Biochemist: The target is a DUF3991 domain-containing protein from Bacilli: MAQTIMECSYGEAVRFLTGKEISKFDQTLIPKREFSYKLKDVSNPIAMRGYLKNQRQLSDETIDYFINQGVLSQANFKDRGAEYYAPVIVFKHFDSTHKMQGMALQGTQNDFNLYPERGKLKKILGTDSIAVL

The starting minibinder is: NRALFRRVMSILFGDDDSPDALKRDARALARDARGMSPRLRRRVERFVRRILRSGRLTTRDRDELLQLAYEAMREAQ

Here is the predicted structure of the unmutated complex.
């Protein structure tokens, strides 16, 4: 909402005294970037359920809960350098106003040519980065 | 705010599953929890103490960690 402008305004005296307020002042002068979610969530996240249960040892109840809360989803994702789309887990980061601020992407399939260390995609993206994938 | 989210993702999906790496992340999680409500901070601190004692994550620990992360994000860190 217009809360960003009001926050910066109310914080100005503290900013003057501490120098920390330079970053809040910068927020006032620089428009906040909106996180744009552009992946297409699948309707039946089989790969995600299998990975979270079998490899990360989460319970089915917890997985279902967070799917239903809109926090967890599966999408097909073509990473930079890949010749294919692969299923990824999306853990979505929402703020208190239910606006998406970022996400974590976790691959479910091994590709040691593309990901030599652990074989799987792992990325964390936020509003201070481009969320186009 | 972003640090807490990043920390939880590292613990749940991390590449290093050694007890030492887990304990380092757990200590950092307690530091990241300073901005939470007193109730949520106490739950995180109790969770962290359990992990520091055991050096491992059970299914119950993983379930609890994900729930803590969700609650923290809703508190608008």
């Amino acid at each position: 909402m217009a809360q960003t402008i009001m926050e910066c305004s109310y914080g100005e005296a503290v900013r003057f005294l501490t120098g920390k307020e330079i970053s809040k002042f910068d927020q006032t002068l620089i428009p906040k970037r909106e996180f744009s979610y552009k992946l297409k969530d699948v309707s039946n996240p089989i790969a995600m359920r299998g990975y979270l249960k079998n490899q990360r040892q989460l319970s089915d109840e917890t997985i279902d809960y967070f799917i239903n809360q809109g926090v967890l989803s599966q999408a097909n994702f073509k990473d930079r350098g890949a010749e294919y789309y692969a299923p990824v887990i999306v853990f979505k980061h929402f703020d208190s106003t239910h606006k998406m601020q970022g996400m974590a992407l976790q691959g479910t399939q091994n590709d040691f040519n593309l990901y030599p260390e652990r074989g799987k995609l792992k990325k964390i993206l936020g509003t201070d980065s481009i969320a186009v994938l | 705010n972003r640090a807490l989210f990043r920390r939880v993702m590292s613990i749940l999906f991390g590449d290093d599953d050694s007890p030492d790496a887990l304990k380092r992340d757990a200590r950092a999680l307690a530091r990241d929890a300073r901005g939470m409500s007193p109730r949520l901070r106490r739950r995180v601190e109790r969770f962290v103490r359990r992990i520091l004692r055991s050096g491992r994550l059970t299914t119950r620990d993983r379930d609890e960690l994900l729930q803590l992360a969700y609650e923290a994000m809703r508190e608008a860190q």

Structural biologist: Every structure and binding outcome here is predicted rather than measured.

Biochemist: What is the expected effect of p.Asp16Glu on the starting binder?

Structural biologist: It is expected to enhance binding, so this variant becomes the reference, the design we build on and compare against. Neither side chain at this loop position touches the target steadily, so there is no direct explanation, although binder Gln77 now meets target Ser96.

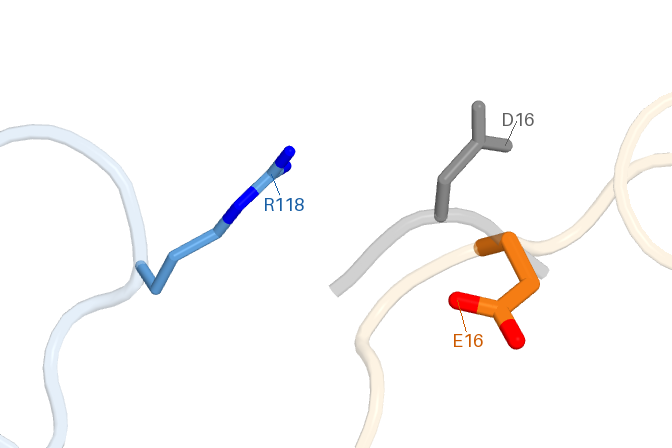
The p.Asp16Glu site with target Arg118, showing the old side chain in gray, the new in orange and the target in blue. Each close-up shows one of several predicted models, with close polar atoms joined by dashes; only those that persist from model to model count as bonds in the text.

Biochemist: Is the binder worse than the reference after p.Leu66Ile?

Structural biologist: Yes, it is predicted to bind far worse. Leu66, in binder helix 4, rests against target Phe66 and Phe91, whereas the isoleucine variant cannot be placed reliably. Branching closer to the backbone may fit this hydrophobic site poorly.

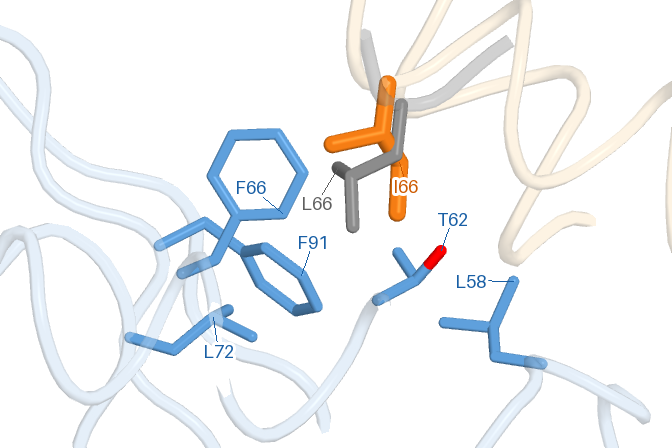
The p.Leu66Ile site with target Leu58, Thr62, Phe66, Leu72 and Phe91.

Biochemist: Does p.Ser10Asp improve the interface?

Structural biologist: Yes, predicted binding improves, and the mutation is kept. It adds a negative charge to helix 1, but neither residue holds a steady target contact here, leaving the gain unexplained.

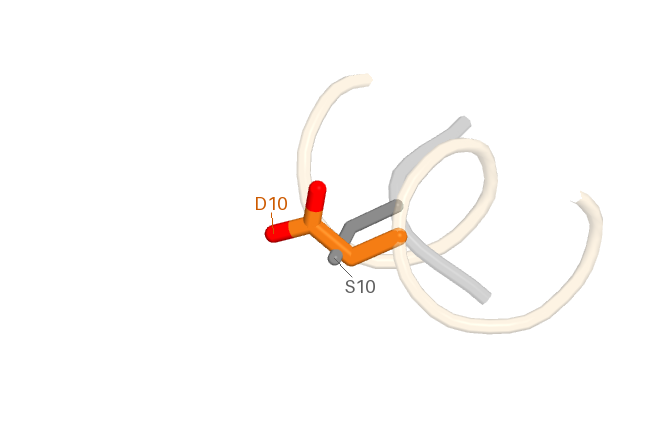
The p.Ser10Asp site, with no target residue near enough to draw.

Biochemist: Does binding get worse or better with p.Gln67Leu?

Structural biologist: Worse, the prediction says, so glutamine stays. Both side chains lie against target Phe66 from helix 4. Binder Tyr70 loses a hydrogen bond to the backbone of target Val71, though that need not be the cause.

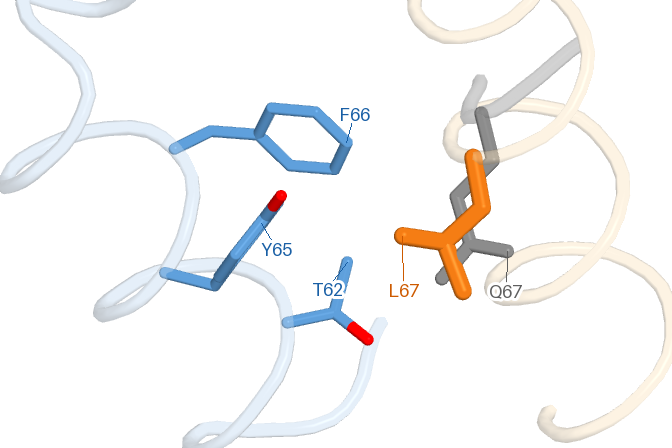
The p.Gln67Leu site with target Thr62, Tyr65 and Phe66.

Biochemist: What should I expect from p.Gln77Tyr?

Structural biologist: Stronger predicted binding, making this the new reference. The binder's terminal residue leaves target Ser96 to contact His93 and Gln101, hydrogen-bonding to the histidine. A ring with a polar tip plausibly suits those neighbours. The pose also shifts: among other changes, binder Leu66 gains target Leu58 while binder Phe13 loses target Phe91, so the benefit may not be purely local.

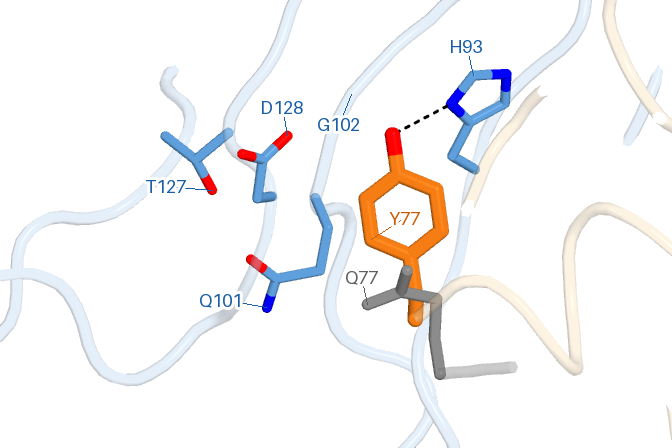
The p.Gln77Tyr site with target His93, Gln101 and Gly102, the old binder laid onto the new pose.

Biochemist: Does p.Tyr70Met make it a worse binder?

Structural biologist: Yes, far worse in the model, and we keep the reference. Methionine still reaches target Phe66 and Val71 from helix 4, but binder Leu66 loses target Leu58. A flexible chain may support this patch less well than a flat ring.

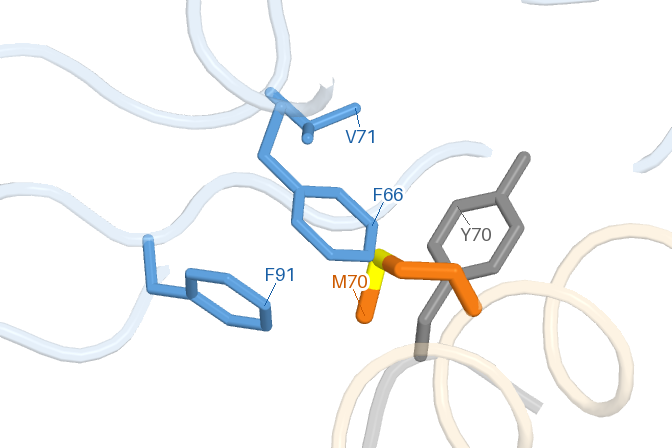
The p.Tyr70Met site with target Phe66, Val71 and Phe91.

Biochemist: Does p.Arg2Tyr + p.Tyr70Phe + p.Arg74Lys improve complementarity?

Structural biologist: Yes, computed binding improves, and all three carry forward. Binder position 2 trades a salt bridge with target Asp128 for packing against Ile124. Binder Phe70 keeps target Phe66 and Val71 and adds Leu72 and Phe91, a greasy patch that may prefer a ring without a hydroxyl. Binder Lys74 touches target His93, where arginine has no steady partner, and binder Asp10 gains a salt bridge to target Arg118. This trial cannot assign the credit to any one mutation.

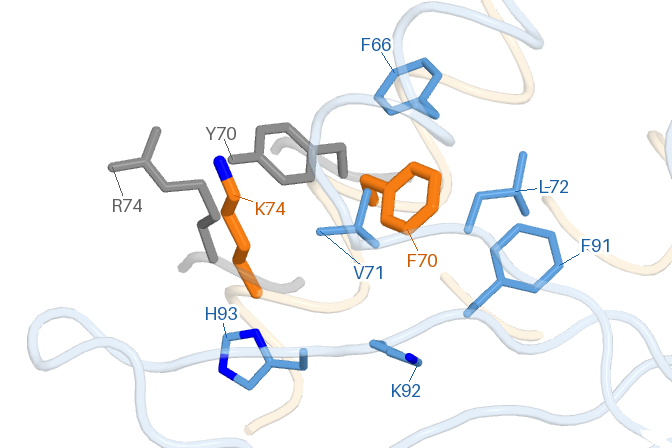
The p.Tyr70Phe + p.Arg74Lys sites with target Phe66, Val71, Leu72, Phe91 and His93.

Biochemist: Is binding better or worse with p.Leu66Phe?

Structural biologist: Most likely far worse, by prediction, so leucine stays. The ring keeps target Leu58, Phe66 and Phe91 and adds Thr62 and Leu72. However, binder Phe13 loses target Ile89, and binder Arg62 loses target Leu58. The extra bulk seems to disturb the surrounding fit.

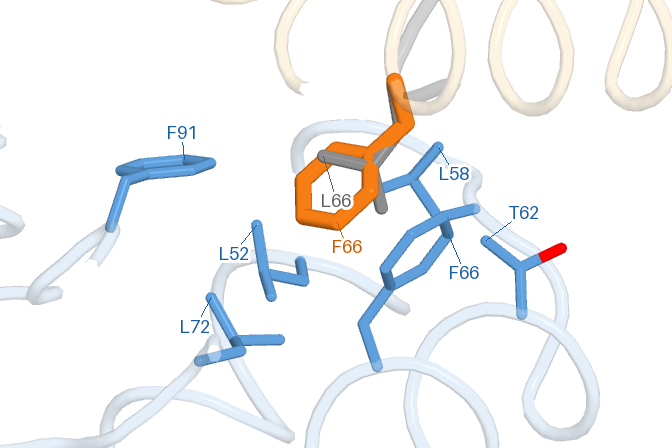
The p.Leu66Phe site with target Leu58, Thr62, Phe66, Leu72 and Phe91.

Biochemist: What effect is p.Phe5Tyr expected to have?

Structural biologist: It is expected to diminish binding greatly, and is dropped. Phe5, in binder helix 1, sits against target Ala104 and Ile124; with tyrosine, no dependable pose emerges. The added hydroxyl may be hard to accommodate on that nonpolar surface.

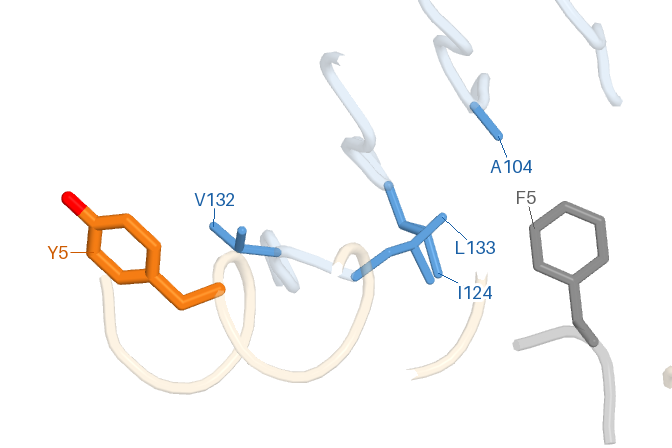
The p.Phe5Tyr variant laid onto the earlier pose, with target Ala104, Ile124, Val132 and Leu133.

Biochemist: Is the binder any worse after p.Met9Leu?

Structural biologist: No, it is predicted to bind about the same, and the reference keeps methionine. Leucine preserves this helix 1 contact with target Phe91 and adds Lys122, while binder Met73 loses target Ala104. Either hydrophobic side chain appears adequate.

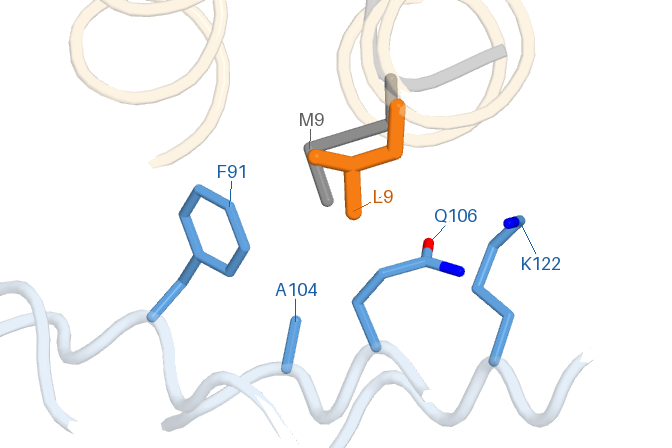
The p.Met9Leu site with target Phe91, Ala104, Gln106 and Lys122.

Biochemist: Does p.Met73Phe give a better fit?

Structural biologist: No, modelled binding worsens sharply, so methionine stays. From helix 4 it nestles among target Phe91, Lys92, His93, Met103 and Ala104. The phenylalanine variant has no trustworthy placement, perhaps because a rigid ring cannot bend into that space.

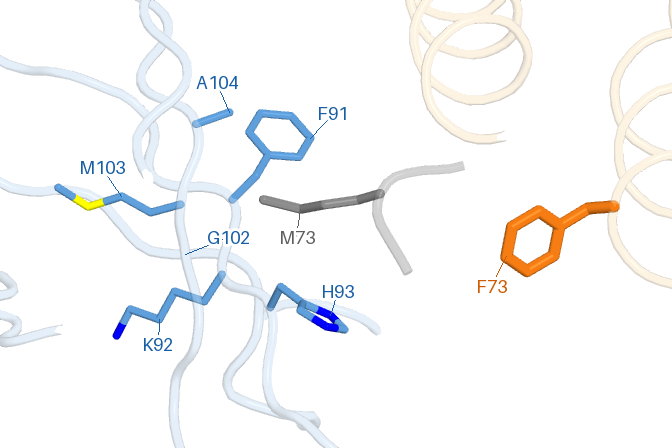
The p.Met73Phe variant laid onto the earlier pose, with target Phe91, Lys92, His93, Met103 and Ala104.

Biochemist: Which way does binding go with p.Thr59Asn?

Structural biologist: It is predicted to get far worse, and threonine stays. Thr59, in binder helix 4, hydrogen-bonds to the backbone of target Gln57 and touches Leu58 and Ser59. Asparagine merely leans on Gln57, and binder Asp10 loses its salt bridge to target Arg118. Polarity alone apparently cannot replace threonine's geometry.

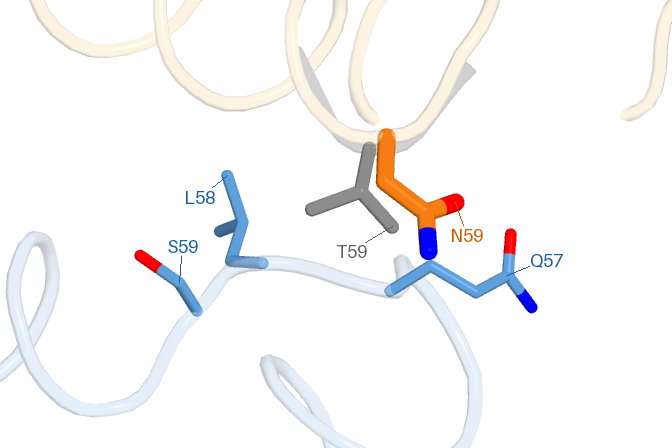
The p.Thr59Asn site with target Gln57, Leu58 and Ser59.

Biochemist: What is the expected effect of p.Arg62Leu?

Structural biologist: Much weaker binding is expected, so the reference stands. Arg62, in binder helix 4, hydrogen-bonds to the backbone of target Arg56 despite their like charges, and contacts target Gln57 and Leu58. Leucine retains only Leu58, and the pose moves. The hydrogen bond and longer reach probably outweigh any repulsion.

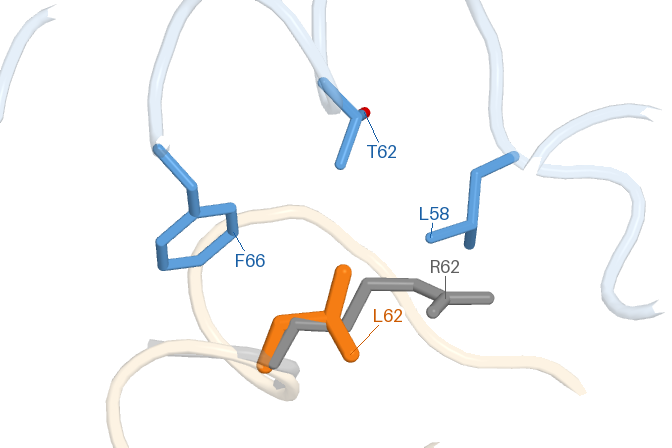
The p.Arg62Leu site with target Leu58, Thr62 and Phe66, the old binder laid onto the new pose.

Biochemist: Is p.Asp15Glu + p.Arg62Phe + p.Leu66Met worse than the reference?

Structural biologist: Yes, it is computed to bind far worse, and none is kept. Binder loop residue 15 switches its salt bridge from target Arg56 to Lys120. Binder Phe62 touches target Arg56 without the hydrogen bond, while binder Met66 keeps leucine's partners and adds target Thr62. Losing polar links to Arg56 may matter, but the mutations' effects cannot be separated.

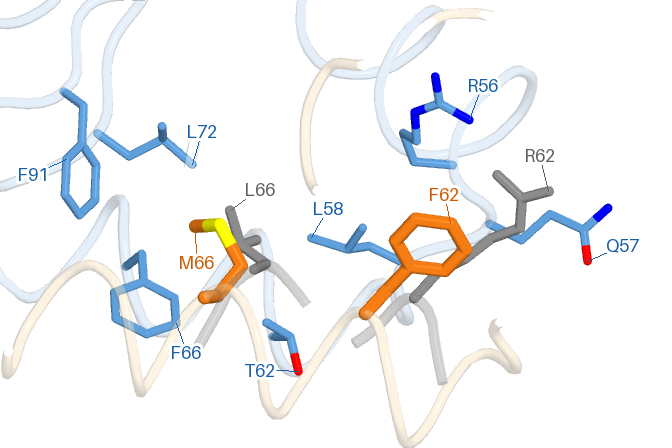
The p.Arg62Phe + p.Leu66Met sites with target Arg56, Leu58, Thr62, Phe66 and Phe91.

Biochemist: Does p.Phe13Val improve complementarity?

Structural biologist: No, predicted binding worsens greatly, so phenylalanine stays. From helix 1, its ring contacts target Tyr51, Leu52, Arg56, Ile89, Phe91 and Gln106. Valine keeps only Gln106 and gains a backbone hydrogen bond with Tyr51 as the binder shifts. It is probably too small to fill this pocket.

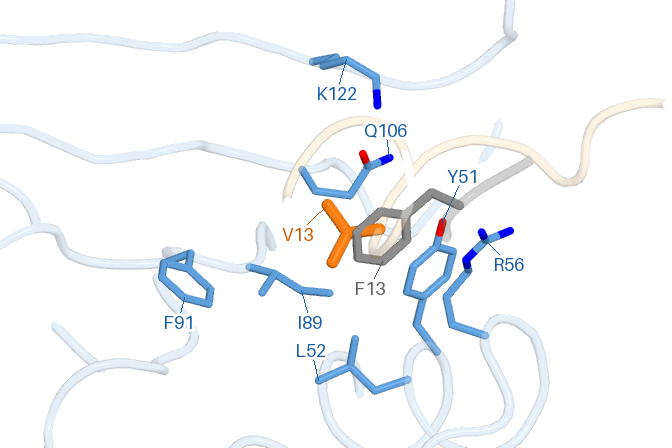
The p.Phe13Val site with target Tyr51, Leu52, Arg56, Ile89, Phe91 and Gln106.

Biochemist: Does binding get worse or better with p.Phe5Met?

Structural biologist: Worse, according to the prediction, so it is not adopted. Methionine keeps target Ile124 but exchanges Ala104 for Phe91. Together with the tyrosine trial, this suggests a preference for a plain, nonpolar ring.

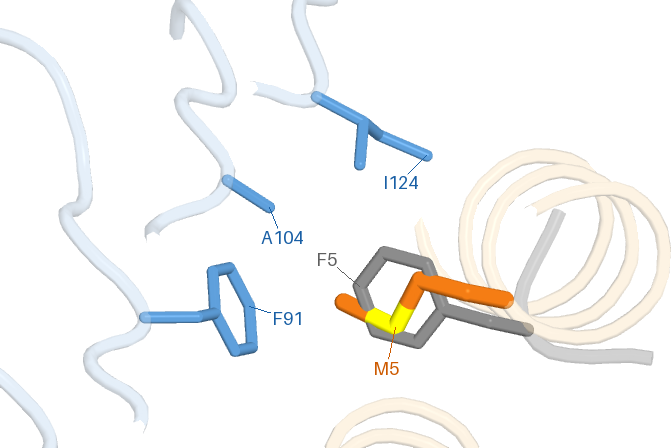
The p.Phe5Met site with target Phe91, Ala104 and Ile124.

Biochemist: Which design is best overall?

Structural biologist: The one carrying p.Arg2Tyr + p.Ser10Asp + p.Asp16Glu + p.Tyr70Phe + p.Arg74Lys + p.Gln77Tyr. It has a confidently modelled interface and is predicted to bind far better than the start: NYALFRRVMDILFGDEDSPDALKRDARALARDARGMSPRLRRRVERFVRRILRSGRLTTRDRDELLQLAFEAMKEAY

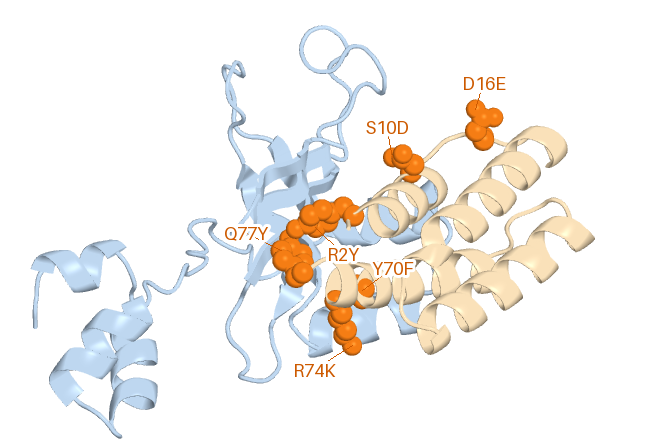
The final complex, with the target pale blue, the binder pale orange and side chains that differ from the start as orange spheres.

Biochemist: What does this target want from a binder?

Structural biologist: The predictions favor closely fitted hydrophobic side chains from helices 1 and 4 around target Phe66, Phe91 and Ala104. On the binder, that means phenylalanine at 5 and 13, leucine at 66, an aromatic ring at 70 and flexible methionine at 73, with methionine or leucine at 9.

Around that core, they favor binder Thr59 and Arg62 hydrogen-bonding to the target backbone at Gln57 and Arg56, glutamine at binder position 67, and binder Tyr77 beside target His93. Binder Asp10 and Glu16 also help, and in the final model Asp10 pairs with target Arg118 and Lys122. Binder Asp63 hydrogen-bonds to target Ser59 and Thr62, though no trial tests it.

They argue against a hydroxyl or a flexible chain at binder position 5, a small residue at 13, isoleucine at 66, rings at 66 or 73, methionine at 70, and giving up the hydrogen bonds at 59 and 62.